# Designing an antibody Fv against the addiction module toxin RelE

The target is RelE from Cyanophyceae: MKRPVVLTPQTEQDLEKIYDWYEQRNKGLGSEFIRIIDANLSQIQRYPGAHPVVRKNIRRKIIRRFPYALFYIITETQIVIIACLHLKQDLQQQSRLQ

The starting Fv, with VH and VL each numbered sequentially: VH: EVQLVESGGGLVQPGKSLKLSCEASGFKLGNFRMHWVRQAPGRGLESVAYISFDGDEKKYADAVKGRFTVSRDNAKNLLFLQMNILKSEDTAMYYCARQRFSTGYWGQGTMVTVSS VL: DIQMTQSPSSLPASLGDRVTINCQASQDTRRRVNWYQQKPGKAPKLLIYYADILADGVPSRFSGSGSGRDSSFTISSLESEDIGSYYCQQSPDYFLTFGPGTKLEIK

Computed backbone of the complex, before any changes:
């Protein structure tokens, strides 16, 4: 009965950019970020309704240990991760949550 | 259950064409980047083709450029590989693979044999 | 084009051995290197991704590491079920590039 968790193309780009940024700073830190993202995707899949709605039907899960959040939508058939954004990002980045 | 099932392989003469299919179940194909990977008997893995989520971007191994075309029908959950002007060196097991971070889900493969 | 090499090409080993397979890319991998196991007649199975992340259901005796152009894959204590071929892989611009493979055999 678990809905599959899927990433939009933009979310994949978000994660790749963040990974590259952390790896350039410290070897292995990007891998730790990805490991934590995978864990958070599993938590969203298990408890999709546990995290607050922040805009329309978009929910936000704050990522522990990194200053990022995952944004997602629950549909009848799947959970769609639509962004991974820094907690302090400006309003232009927030437009993707339309 | 996530599954990928390839079909359309077989024995074919050089210069002929085949079209391979990969049917996805348990997920929406359109949410994933997809790949075709082949393995000649007794040889290593070789990437053949890549296709983006909606097919806007496609990439091919040099050995198949101009002869092979990857495509997808996301509404039907199908991935295709059109193989034209087949050569004996195209003989291989052909796999489709789904990408998220890595290619963690593969089909069982379909065998293509190109022989006189 | 990215080139990947892999050593050794064939690795005879005994049960219980610590086994290491090395992979080198022609360019900095930025630790985006994956490792696959392939049993005869089967599709490849992902073991490690992003240099050192263990895939789901993969035993902890498997591990990976990497820096720059160099990556390695280790089995801490070889078991009979580990026999097969191993491939490193990266995907610059999403197109997959595999190393030539290492055949792991019982000595």
């Amino acid at each position: 009965m678990k809905r599959p968790v899927v990433l939009t193309p933009q979310t994949e780009q978000d994660l790749e950019k963040i990974y590259d940024w952390y790896e350039q700073r410290n070897k292995g830190l990007g891998s730790e970020f990805i490991r934590i993202i995978d864990a958070n995707l599993s938590q969203i899949q298990r408890y999709p309704g546990a995290h607050p709605v922040v805009r329309k039907n978009i929910r936000r899960k704050i990522i522990r240990r990194f200053p990022y959040a995952l944004f997602y939508i629950i549909t009848e058939t799947q959970i769609v991760i639509i962004a991974c954004l820094h907690l302090k990002q400006d309003l232009q980045q927030q437009s993707r949550l339309q | 259950e996530v599954q990928l099932v390839e079909s359309g392989g077989g024995l074919v003469q050089p210069g002929k064409s085949l079209k391979l299919s990969c049917e996805a179940s348990g997920f929406k194909l359109g949410n994933f980047r997809m790949h075709w990977v082949r393995q000649a008997p007794g040889r290593g893995l070789e990437s053949v083709a890549y296709i983006s989520f909606d097919g806007d971007e496609k990439k091919y191994a040099d050995a198949v450029k101009g002869r092979f075309t990857v495509s997808r029908d996301n509404a039907k959950n199908l991935l295709f590989l059109q193989m034209n002007i087949l050569k004996s060196e195209d003989t291989a097991m052909y796999y489709c693979a789904r990408q998220r971070f890595s290619t963690g889900y593969w089909g069982q493969g379909t065998m293509v044999t190109v022989s006189s | 084009d990215i080139q990947m090499t892999q050593s050794p090409s064939s690795l005879p080993a005994s049960l219980g051995d610590r086994v290491t397979i090395n992979c080198q890319a022609s360019q900095d991998t930025r630790r985006r290197v994956n490792w696959y196991q392939q049993k005869p007649g089967k599709a490849p199975k992902l073991l490690i991704y992003y240099a050192d992340i263990l895939a789901d259901g993969v035993p902890s005796r498997f591990s990976g590491s990497g820096s720059g152009r160099d990556s390695s894959f280790t089995i801490s204590s070889l078991e009979s079920e580990d026999i097969g071929s191993y491939y490193c892989q990266q995907s610059p611009d999403y197109f997959l590039t595999f190393g030539p493979g290492t055949k792991l055999e019982i000595k």

All structures and binding effects described here are computed, and none has been tested by experiment.

## Trial 1

With VH N31Y and F53Y, the Fv is predicted to bind much more tightly. In CDR-H1, Asn31 touches only target Val6, whereas the larger tyrosine also reaches Thr8, Gln78 and Val80. In CDR-H2, Tyr53 keeps phenylalanine's contact with target Pro9 and adds a hydrogen bond to Glu12. Either change could explain the gain, and both enter the running best.

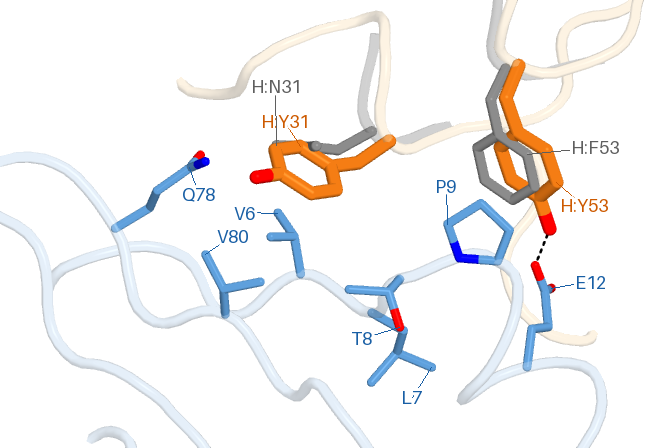
VH N31Y and F53Y near target Val6, Pro9, Glu12 and Val80, with old side chains gray, new ones orange and target residues blue. Dashes in these pictures mark polar contacts in a single prediction; the discussion ignores those that don't recur across predictions.

## Trial 2

The CDR-L1 replacements VL R30N and R32K give tighter predicted binding. Asn30 trades arginine's salt bridge with target Asp20 for a hydrogen bond. Lys32 still pairs with Asp20 and lies against Tyr19, though arginine's contacts with Glu16 disappear. Having one cation beside Asp20 may ease crowding of positive charge. Both replacements are carried forward.

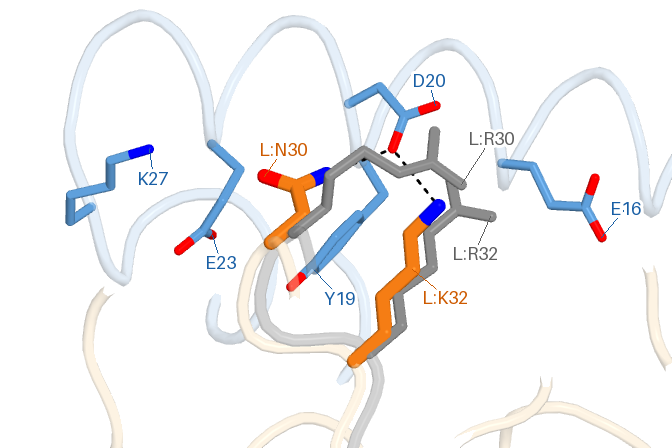
VL R30N and R32K beside target Glu16, Tyr19 and Asp20.

## Trial 3

VH R100E and F101L, both in CDR-H3, are predicted to weaken binding greatly. Arg100 hydrogen-bonds to the backbone of target Val5 and rests against Leu7; glutamate merely grazes the similarly charged Glu12. Phe101 contacts target Leu15, Ile34, Ile37 and Asp38, of which leucine keeps only Ile34. Either loss could matter, and the running best stands.

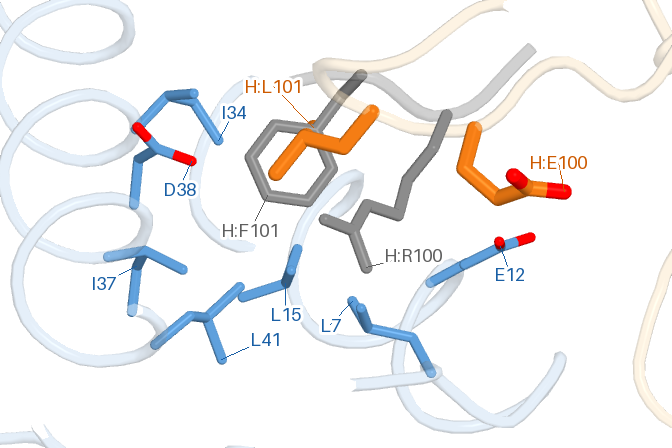
VH R100E and F101L among target Leu7, Glu12, Leu15 and Ile34.

## Trial 4

Pairing VH F101L with VL I53L yields an Fv predicted to bind far more weakly. Ile53, in CDR-L2, sits against target Ser31, Ile34 and Arg35. In the variant the Fv shifts, and neither leucine keeps a stable contact. Side-chain shape may matter even when hydrophobicity is conserved. The pair is dropped.

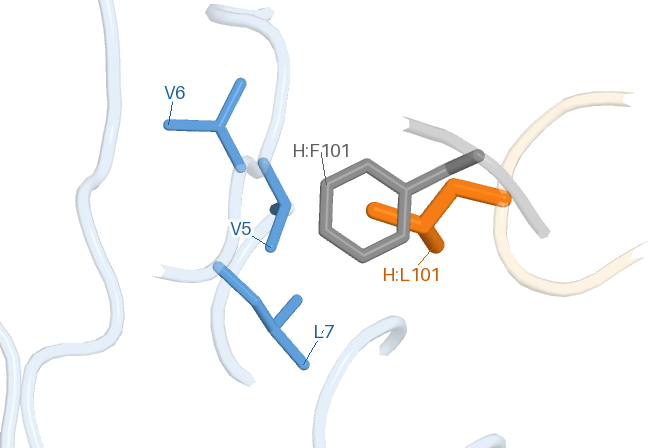
VH F101L near target Val5, Val6 and Leu7, with the old binder superimposed on the new pose.

## Trial 5

The variant carrying VH Y53K and VL I53W is predicted to bind much more weakly. It has no reliable modeled placement, so explanations are tentative. Lysine removes the ring beside target Pro9, and tryptophan may be too bulky against the helix bearing Ile34. Neither is kept.

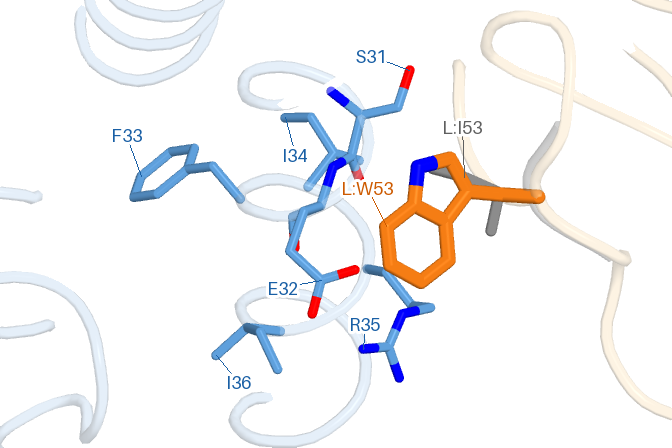
VL I53W near target Ser31, Ile34 and Arg35, overlaid on the earlier pose.

## Trial 6

After VH S102R and VL Y50F, predicted binding is far weaker. In CDR-H3, Arg102 turns serine's hydrogen bond with target Asp38 into a salt bridge and reaches Leu41, but VH Phe101 loses contact with Asp38. In CDR-L2, Phe50 stays against target Tyr19 and Ile34 without the backbone hydrogen bond to Ser31. The salt bridge apparently cannot offset the losses, and the running best is unchanged.

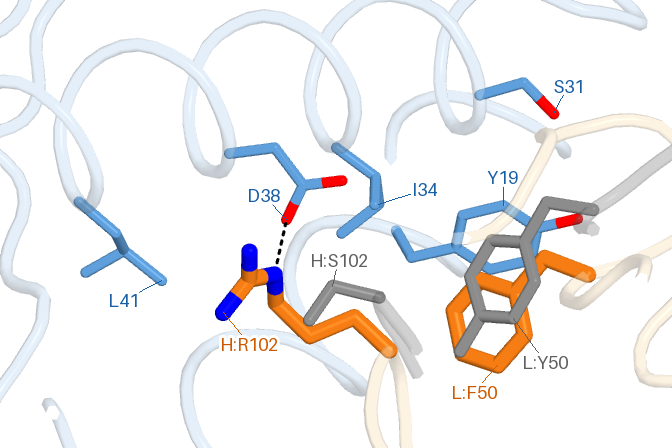
VH S102R and VL Y50F with target Tyr19, Ser31, Ile34, Asp38 and Leu41.

## Trial 7

Together, VH Y31F, F101L and G104L make an Fv predicted to bind more tightly. Phe31 keeps the contacts with target Val6, Thr8 and Val80, suggesting that the hydroxyl is dispensable. Leu101 leaves the Ile34 region for target Leu7, Glu12, Leu15 and Glu16, gaining a backbone hydrogen bond to Glu12. Leu104 makes no lasting target contact but might reshape CDR-H3.

F101L also appears in trials 3 and 4, so its effect seems to depend on the accompanying changes. All three replacements join the running best.

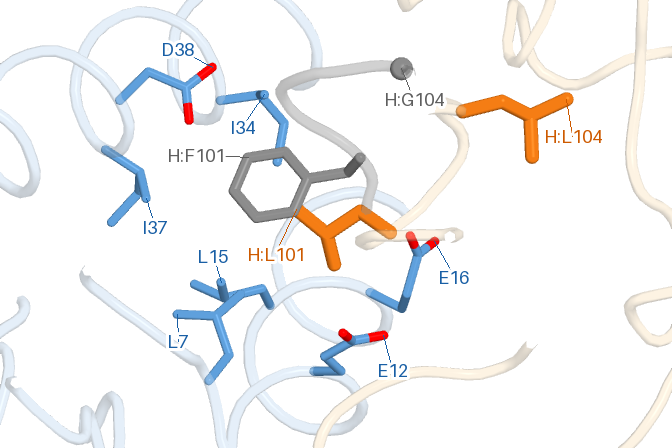
VH F101L and G104L with target Leu7, Glu12, Leu15, Glu16 and Ile34.

## Trial 8

Combining VH R100I with VL Y50Q sharply weakens predicted binding. No dependable complex emerges. Isoleucine's side chain cannot hydrogen-bond to the backbone of target Val5, and glutamine lacks the ring that lies against Tyr19 and Ile34. Either could be responsible, and both are discarded.

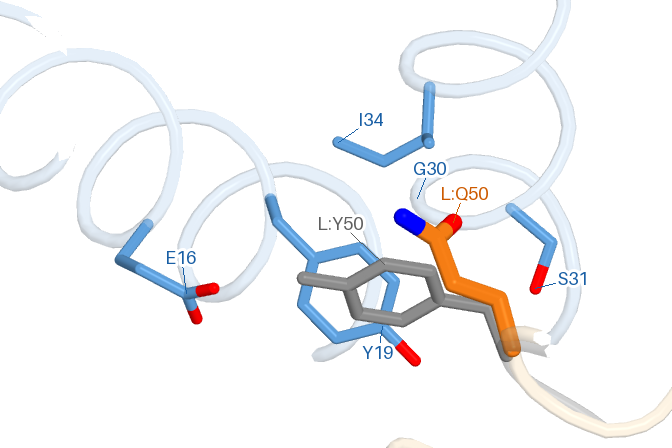
VL Y50Q near target Glu16, Tyr19 and Ile34, overlaid on the earlier pose.

## Trial 9

With VH R100E and VL N30G, the Fv is predicted to bind far more weakly. Its position on the target is uncertain. Glutamate would put negative charge near target Glu12, as in trial 3, while glycine removes the side chain that hydrogen-bonds to Asp20. The running best stays.

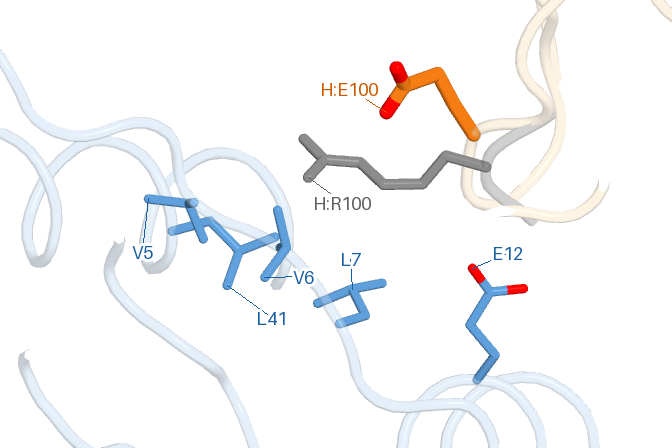
VH R100E near target Val5, Leu7 and Glu12, overlaid on the earlier pose.

## Trial 10

VL Y49R and Y50N lead to much weaker predicted binding. At framework position 49, arginine forms a salt bridge with target Asp38 in place of tyrosine's hydrogen bond. Asn50 still touches target Tyr19 but loses Glu16, Ser31 and Ile34, and VH Arg100 releases the Val5 backbone. Losing the ring at 50 plausibly loosens the wider interface. Neither replacement is retained.

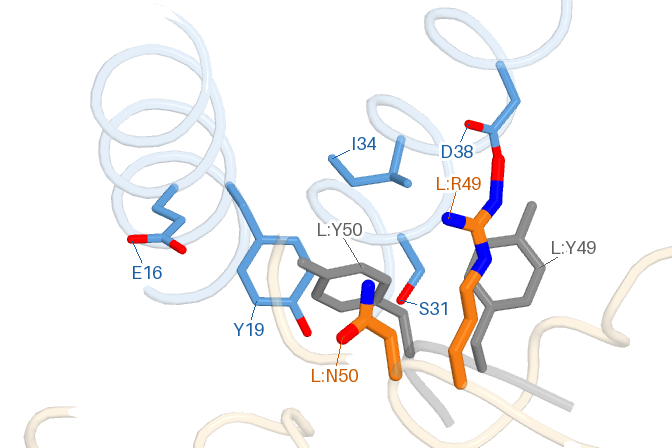
VL Y49R and Y50N beside target Tyr19, Ile34 and Asp38.

## Trial 11

The Fv bearing VH Y53A and VL K32F is predicted to bind much more weakly. Modeling leaves its placement unresolved. Alanine cannot supply tyrosine's hydrogen bond to target Glu12, and phenylalanine removes the charge that pairs with both Glu16 and Asp20 in the running best. These are plausible costs, and the pair is set aside.

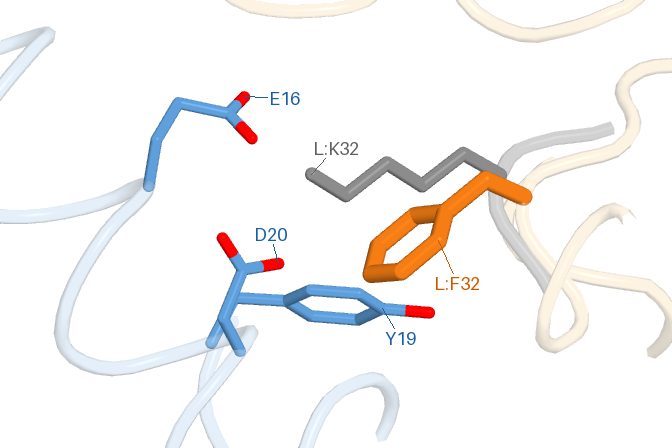
VL K32F near target Glu16, Tyr19 and Asp20, overlaid on the earlier pose.

## Trial 12

Introducing VH F32Y, VH R100Y and VL R31F causes a large drop in predicted binding. The complex cannot be modeled with confidence. VH Phe32, in CDR-H1, touches target Val6, where a hydroxyl may not fit. The other replacements remove the arginines that bond to the target's Val5 backbone and to Glu23 and Ser31. Their separate effects are unknown, and none is kept.

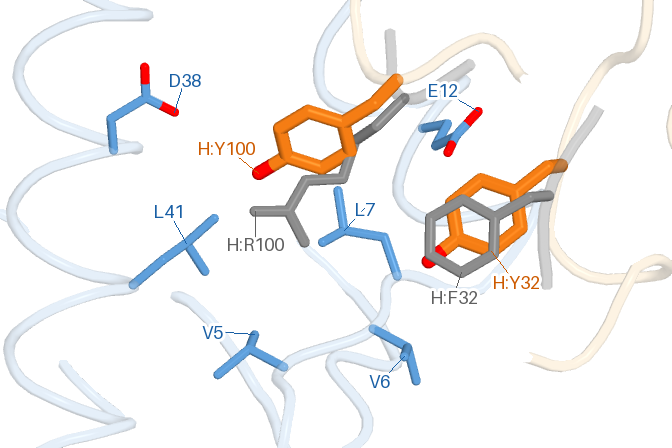
VH F32Y and R100Y near target Val5, Val6 and Leu7.

## Trial 13

When VL Y49E, D52G and I53Y are combined, the Fv is predicted to bind far more weakly. Glu49 brings negative charge close to target Asp38, a likely source of repulsion. In CDR-L2, Gly52 gives up only a marginal contact with target Ser31, while Tyr53 touches Arg35 and Asp38 but loses Ser31 and Ile34. The running best holds.

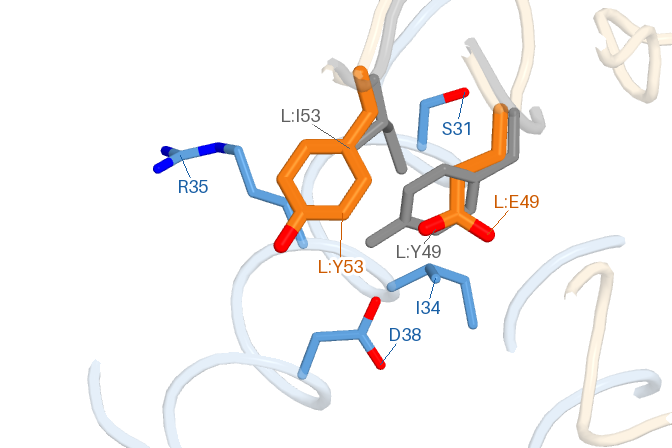
VL Y49E and I53Y with target Ser31, Ile34, Arg35 and Asp38.

## Trial 14

For VL R31Y with Y50N, predicted binding is much weaker. No trustworthy binding arrangement is found. Tyr31 cannot reproduce arginine's salt bridge with target Glu23, and Asn50 removes the ring against Tyr19 and Ile34, as in trial 10. Both losses may contribute, and the variant is dropped.

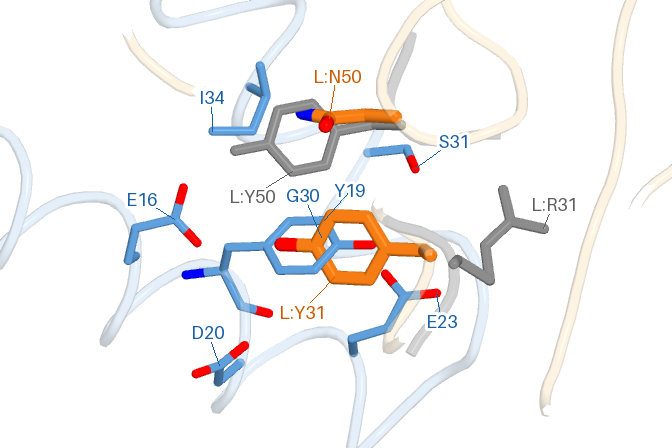
VL R31Y and Y50N near target Tyr19, Glu23 and Ile34, overlaid on the earlier pose.

## Trial 15

VH K28D, Y53R and L101F produce an Fv predicted to bind far more weakly. It docks differently. In CDR-H1, Asp28 loses lysine's contacts with target Gln78. Arg53 leaves target Pro9 and Glu12 for salt bridges with Glu16 and Asp20, while Phe101 lies against Leu15, Glu16, Tyr19 and Ile34. These contacts apparently do not make up for the original arrangement, so the running best remains.

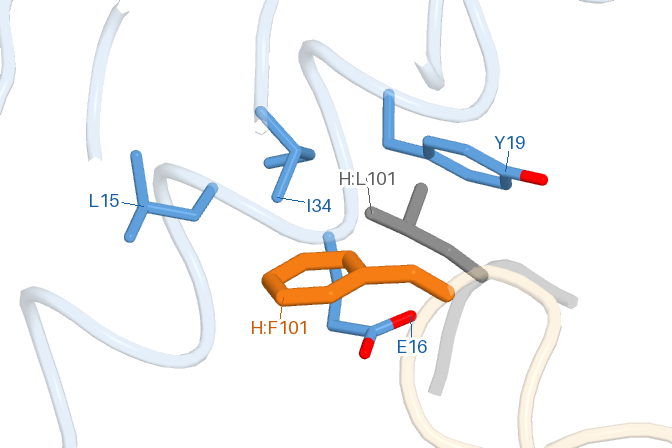
VH L101F near target Leu15, Tyr19 and Ile34, with the old binder superimposed on the new pose.

## Trial 16

With VH L101D and VL Y50R, predicted binding weakens greatly. The model settles on no convincing complex. Aspartate would put negative charge among target Leu7, Leu15, Glu12 and Glu16, probably a poor match for both the hydrophobic and the acidic residues. Arginine removes the aromatic ring at VL 50. Neither is adopted.

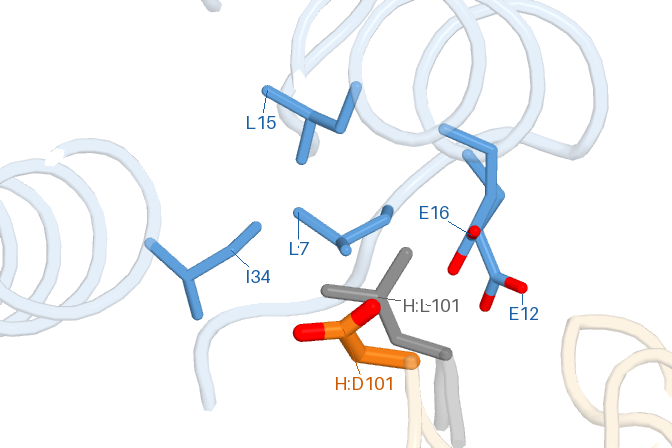
VH L101D among target Leu7, Glu12, Leu15 and Glu16, overlaid on the earlier pose.

## Trial 17

VH F27I and VL D28Y leave predicted binding essentially unchanged. In CDR-H1, Ile27 exchanges a glancing contact with target Gln78 for contacts with Pro4 and Val6. In CDR-L1, Tyr28 loses aspartate's faint contact with target Lys27. These peripheral changes may be minor or may cancel, and they are not carried forward.

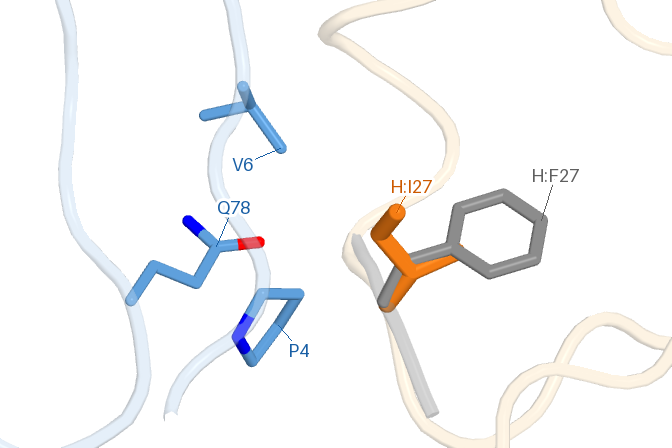
VH F27I beside target Pro4, Val6 and Gln78.

## What the predictions favor

The best design overall comes from trial 7: VH: EVQLVESGGGLVQPGKSLKLSCEASGFKLGFFRMHWVRQAPGRGLESVAYISYDGDEKKYADAVKGRFTVSRDNAKNLLFLQMNILKSEDTAMYYCARQRLSTLYWGQGTMVTVSS VL: DIQMTQSPSSLPASLGDRVTINCQASQDTNRKVNWYQQKPGKAPKLLIYYADILADGVPSRFSGSGSGRDSSFTISSLESEDIGSYYCQQSPDYFLTFGPGTKLEIK

It carries VH N31F, F53Y, F101L and G104L with VL R30N and R32K, and is predicted to bind much more tightly than the starting Fv.

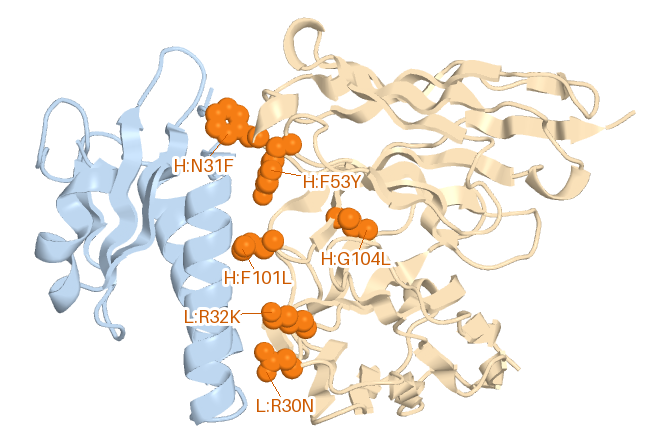
The final complex, with the target pale blue, the binder pale orange and side chains that differ from the start as orange spheres.

Because every trial combines replacements, preferences at individual positions are inferences. In VH, the predictions favor aromatic rings at 31 and 32 against target Val6, tyrosine at 53 for Pro9 and Glu12, and arginine at 100 for the Val5 backbone. Position 101 suits a hydrophobic residue near target Leu15, with leucine favored only alongside VH Phe31 and Leu104.

In VL, they favor Asn30, Arg31 and Lys32 along the target's acidic Glu16, Asp20 and Glu23. Tyr49 hydrogen-bonds to target Asp38, Tyr50 covers Tyr19 and Ile34, and Ile53 fits against Ser31, Ile34 and Arg35.

The predictions argue against acidic residues at VH 100, VH 101 or VL 49, against aromatic residues at VL 31, 32 or 53, and against replacing VL Tyr50. They also disfavor gaining a salt bridge at the expense of established packing and backbone hydrogen bonds.